The target was the Metanogen output domain-containing protein from Thermoprotei.

Target sequence: MDNCELRLNFLRAVYSEICGIGVLTEGVVYQASQAVGRIFAENIGQTPALEAIKTALKKIGLEDFNVQRGEHEDFIVEIGASQCLICSFKEKPLPDFCPIPGFLCSILEKATGKIVFPLRWENRRFVVHENAKCRIKIRVYQSRSKG

Starting antibody Fv, with its heavy (HC) and light (LC) chains each numbered sequentially: VH: EVQLQESGPSLVKPSQTLSLTCSVTGDSVTSNAWSWIRKFPGNKLEYMGYIDLEGDAYYHPSLKSRISITRDTSKNQHYLQLSSVTTEDTATYYCANFRLEYWGEGTLVTVSA VL: DIVLTQSPATLSVTPGDSVSLSCRASQSVYGNLHWYQQKSHESPRLLIKYATERASGIPSRFSGSGSGTDFTLSINSVETEDFGMYFCQQRNLPPLTFGGGTKLEIK

Every structure and change in binding described here was predicted by computation, and none was measured.

The first mutant combined HC T30S with HC Y50G, and the predicted consequence was stronger binding. HC position 30 made no steady contact before or after. HC Y50 had only grazed target G113, K114 and I115, and glycine gave up even that. However, HC A33 now packed on target G113, HC L53 on target T112 and HC F98 on target E109, while HC E54 lost a salt bridge to target K114. Removing the bulky ring may have let the surrounding loops settle closer, though neither swap was tested alone. This mutant became the current lead.

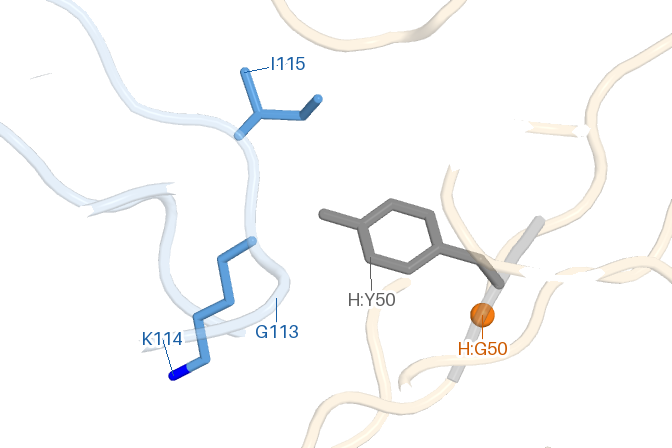
HC Y50G beside target G113, K114 and I115, with the old side chain in gray, the new one in orange and target residues in blue. Dashes in these pictures mark polar contacts in a single prediction; the discussion ignores those that don't recur across predictions.

After HC D52W and LC P94F, the binder was predicted to hold the target far more loosely than the current lead did. HC D52 had packed against target K114 and formed a salt bridge with it, while LC P94 had rested on target I115, F117 and Y141. The mutant could not be placed reliably, so its contacts were unknown. Large aromatic rings may have crowded one or both sites, and neither swap was kept.

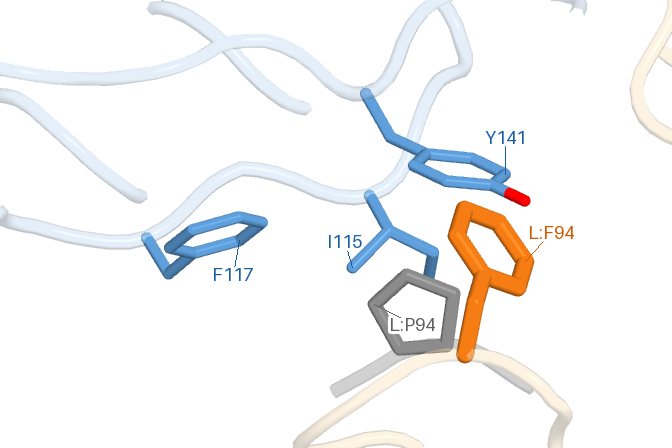
LC P94F, laid onto the earlier design's pose, with target I115, F117 and Y141.

With LC G31S, the modelled interface was likely worse than that of the current lead. Glycine had scarcely reached target Q31, and serine packed against it, but the neighbouring LC Y30 lost its hydrogen bond to target R120. Even a small side chain may have disturbed the loop enough to cost more than the added contact was worth. Glycine stayed.

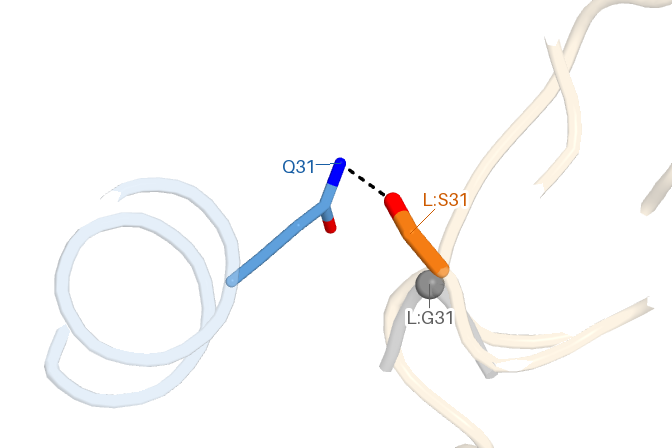
LC G31S next to target Q31.

HC R99Y strengthened predicted binding. Arginine had formed a salt bridge with target E109, and tyrosine packed against that same residue. A charge pair must repay the cost of shedding water and immobilising flexible side chains, so a ring lying against the glutamate may have been the cheaper contact. The swap was carried into the current lead.

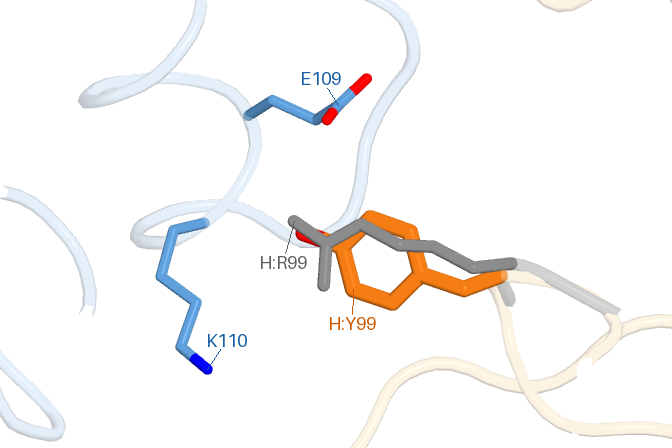
HC R99Y with target E109 and K110.

After HC Y99F and LC Y50P, the binder's computed grip was far looser than that of the current lead. The HC tyrosine had lain against target E109 and the LC tyrosine against target R38. The mutant adopted a different pose, with HC F99 on target F65, N66, E78, G80 and K133, and LC P50 on target A81 and S82. Proline removed an aromatic partner for the arginine and may have distorted its loop, but its effect could not be separated from that of the lost HC hydroxyl. Both swaps were dropped.

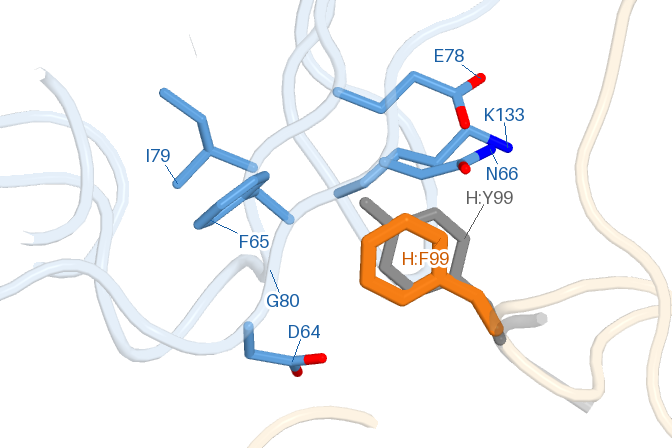
HC Y99F, with the old binder laid onto the new pose, near target F65, N66, E78, G80 and K133.

For LC N92W together with LC P94V, the predicted interface was far worse than the current lead's. LC N92 had brushed target I115, V116 and F117, whereas tryptophan packed on target Y30, F117 and P118. Valine kept the proline's contacts with target I115 and Y141 but lost target F117. Elsewhere, LC Y30 gained packing on target F126, and HC Y59 lost a backbone hydrogen bond to target S143. The added bulk or the loss of proline's rigidity may have spoiled the loop's fit, and the mutant was set aside.

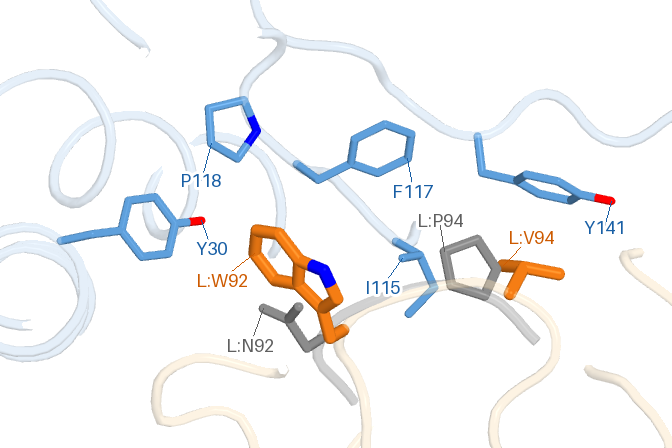
LC N92W and LC P94V among target Y30, I115, F117, P118 and Y141.

Pairing HC F98T with LC G31S greatly weakened modelled binding. HC F98 had spanned target E109, G113, K114 and I115, but threonine reached only target G113, packing on it and hydrogen-bonding to its backbone. LC S31 again met target Q31, and LC Y30 again lost its bond to target R120. Target E109 gained a backbone hydrogen bond from HC Y99 and a salt bridge with LC R91, while HC K64 approached the like-charged target R144. The decline exceeded that seen earlier with LC G31S alone, suggesting that the missing ring mattered too. The current lead stood.

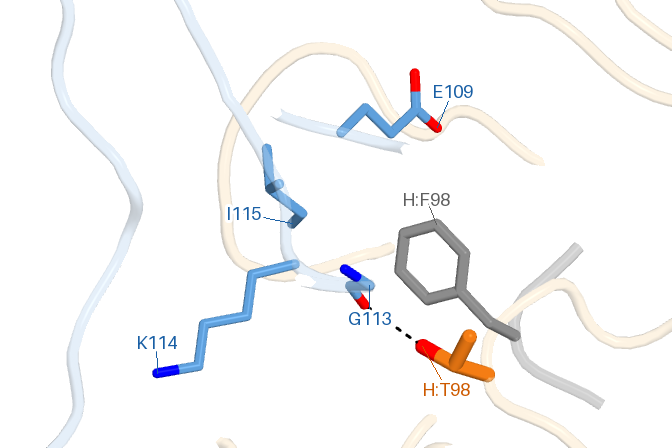
HC F98T with target E109, G113, K114 and I115.

After HC Y99R and LC G31A, the binder was expected to hold on more loosely than the current lead did. Arginine restored the salt bridge to target E109 in place of the tyrosine packing that had been preferred earlier. Alanine, like serine, packed on target Q31 while LC Y30 lost its bond to target R120. That repetition hinted that LC position 31 had little tolerance for a side chain, polar or not. Both swaps may have contributed, and neither was retained.

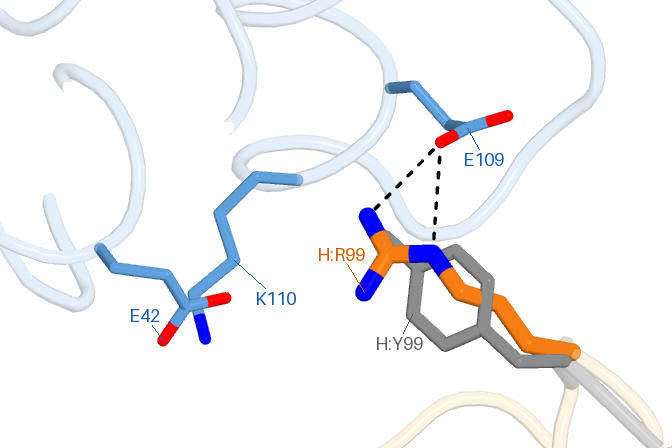
HC Y99R near target E42, E109 and K110.

The computed interface for HC F98R was far poorer than that of the current lead. Arginine still packed on target E109 and G113, and it added a salt bridge to target E109 and hydrogen bonds to the backbone of target G113 and K114. HC E54 also paired with target K114, and LC Y30 reached target F126. What disappeared was the ring's packing on target K114 and I115. This single swap suggested that polar bonds could not replace a broad nonpolar surface here, and phenylalanine remained.

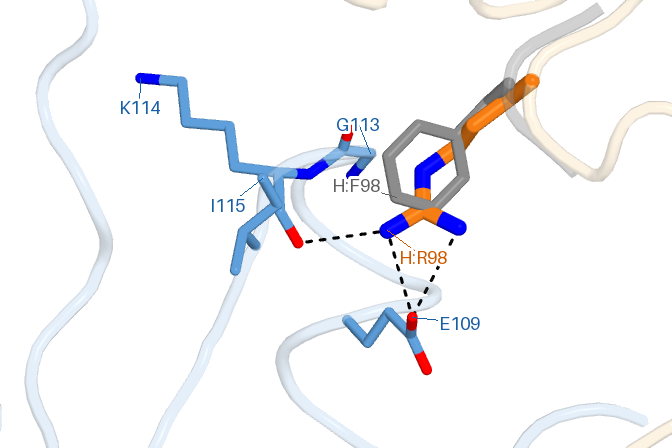
HC F98R beside target E109, G113, K114 and I115.

HC D52S with HC Y59V left predicted binding about the same. Serine still packed on target K114, and HC D56 took over the salt bridge. Valine kept the hydrogen bond to target S143, which ran through the binder's backbone and so needed no particular side chain. LC Y30 gained packing on target F117, and LC R91 paired with target E109. Contacts were lost between HC Y58 and target Y141, LC N32 and target Q34, and LC P94 and target F117. Gains and losses apparently balanced, and the current lead was unchanged.

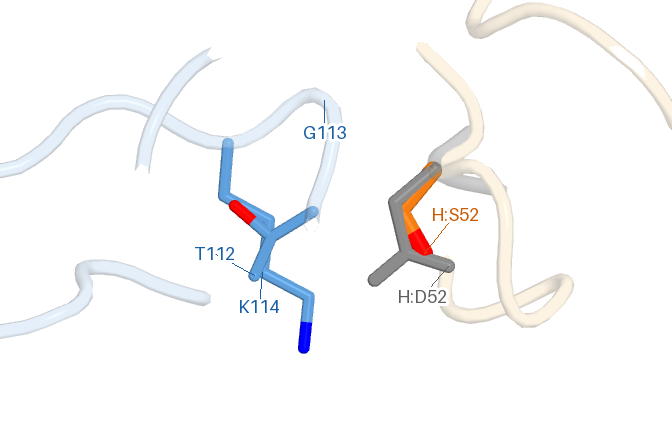
HC D52S with target T112, G113 and K114.

After HC Y59D and HC F98I, the modelled hold on the target was looser than the current lead's. Aspartate only skimmed target S143, without the backbone hydrogen bond. Isoleucine retained just a glancing contact with target G113 from the phenylalanine's wide footprint. Although the swaps were not separated, this suggested that HC position 98 needed the reach and flat shape of a ring as well as hydrophobicity. Neither went forward.

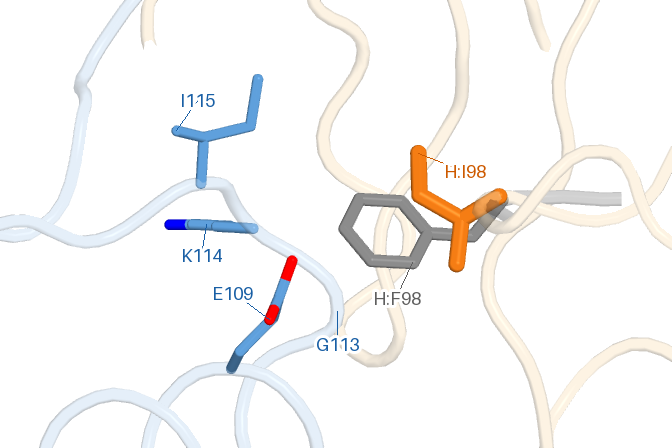
HC F98I near target E109, G113, K114 and I115.

With HC L53F and LC A51G, the predicted interface was likely better than that of the current lead. Leucine had packed on target T112 and G113 and shared a backbone hydrogen bond with the former. Phenylalanine lacked that bond but extended the packing to target Q46 and A111, while HC Y59 lost its bond to target S143. LC position 51 made no steady contact in either form. The wider aromatic contact was a plausible cause, though an indirect effect of the glycine could not be excluded. Both swaps joined the current lead.

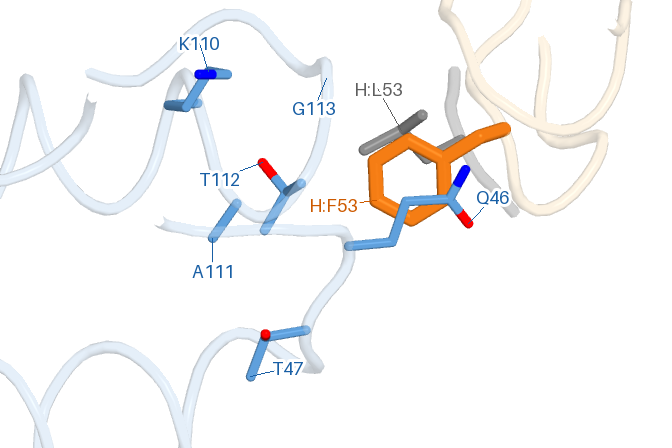
HC L53F among target Q46, A111, T112 and G113.

The computed consequence of HC F53M with HC D56L was weaker binding. Methionine packed only on target T112, giving up target Q46, A111 and G113. HC D56 had lightly touched target K114, and leucine was similarly marginal beside target K114 and R144. The smaller footprint at HC position 53 may have been responsible, as may the removal of a negative charge near basic residues. Both swaps were discarded.

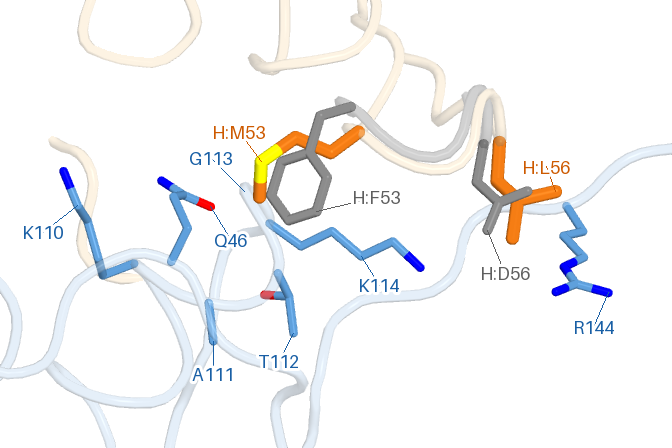
HC F53M and HC D56L with target Q46, A111, T112, G113, K114 and R144.

After LC L93N, the binder was predicted to hold on far more loosely than the current lead did. Leucine had packed against target F117, and with asparagine no reliable pose emerged. Since the two side chains are similar in size, the loss of a nonpolar partner for the target's ring was the likely cause. Leucine was kept.

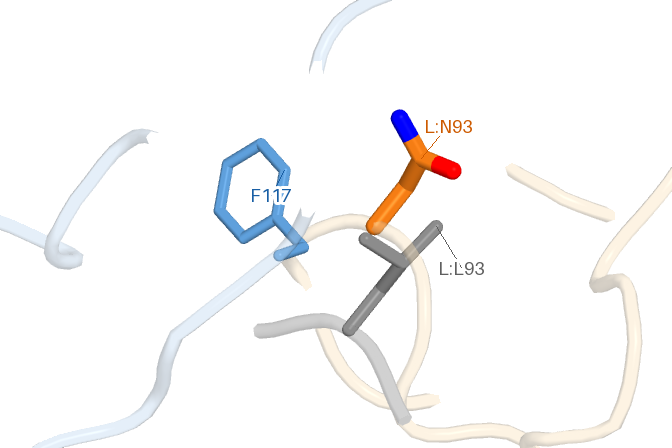
LC L93N next to target F117.

The best design overall carried HC T30S, Y50G, L53F and R99Y together with LC A51G. It was predicted to bind far better than the starting antibody, and its interface was modelled with confidence.

Final design: VH: EVQLQESGPSLVKPSQTLSLTCSVTGDSVSSNAWSWIRKFPGNKLEYMGGIDFEGDAYYHPSLKSRISITRDTSKNQHYLQLSSVTTEDTATYYCANFYLEYWGEGTLVTVSA VL: DIVLTQSPATLSVTPGDSVSLSCRASQSVYGNLHWYQQKSHESPRLLIKYGTERASGIPSRFSGSGSGTDFTLSINSVETEDFGMYFCQQRNLPPLTFGGGTKLEIK

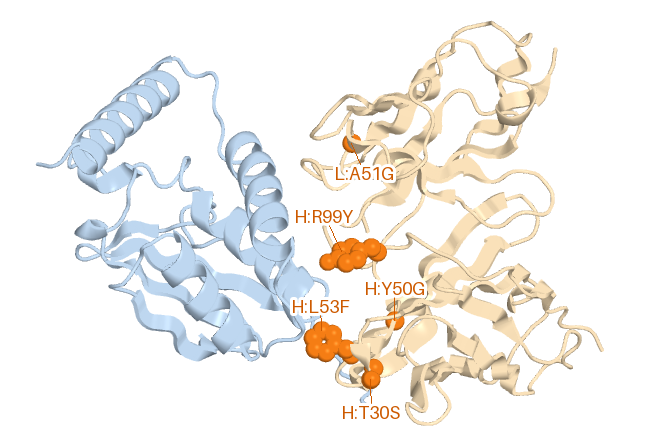
The whole final complex, with the target in pale blue, the binder in pale orange and the side chains that differ from the start as orange spheres.

Taken together, the predictions favored aromatic packing along target E109 to I115, with phenylalanine at HC 53 and 98, tyrosine at HC 99, and possibly room left by glycine at HC 50. They also favored nonpolar cover for target I115, F117 and Y141, supplied by LC L93, P94 and L96 and HC Y58. Around these contacts, HC D52 and E54 paired with target K114, the backbone of HC S30 and S31 bonded to target Q46, LC Y50 and E53 engaged target R38, and LC N32 bonded to target Q34. Glycine was preferred at LC 31, where it accompanied the bond from LC Y30 to target R120.

The predictions disfavored a polar replacement for LC L93 and trading the HC rings for charged or aliphatic side chains, even when new salt bridges appeared. Mutants that replaced LC P94 or LC Y50 also fared poorly, though each carried a second swap. What the modelled target rewarded most consistently was broad, well-fitted packing.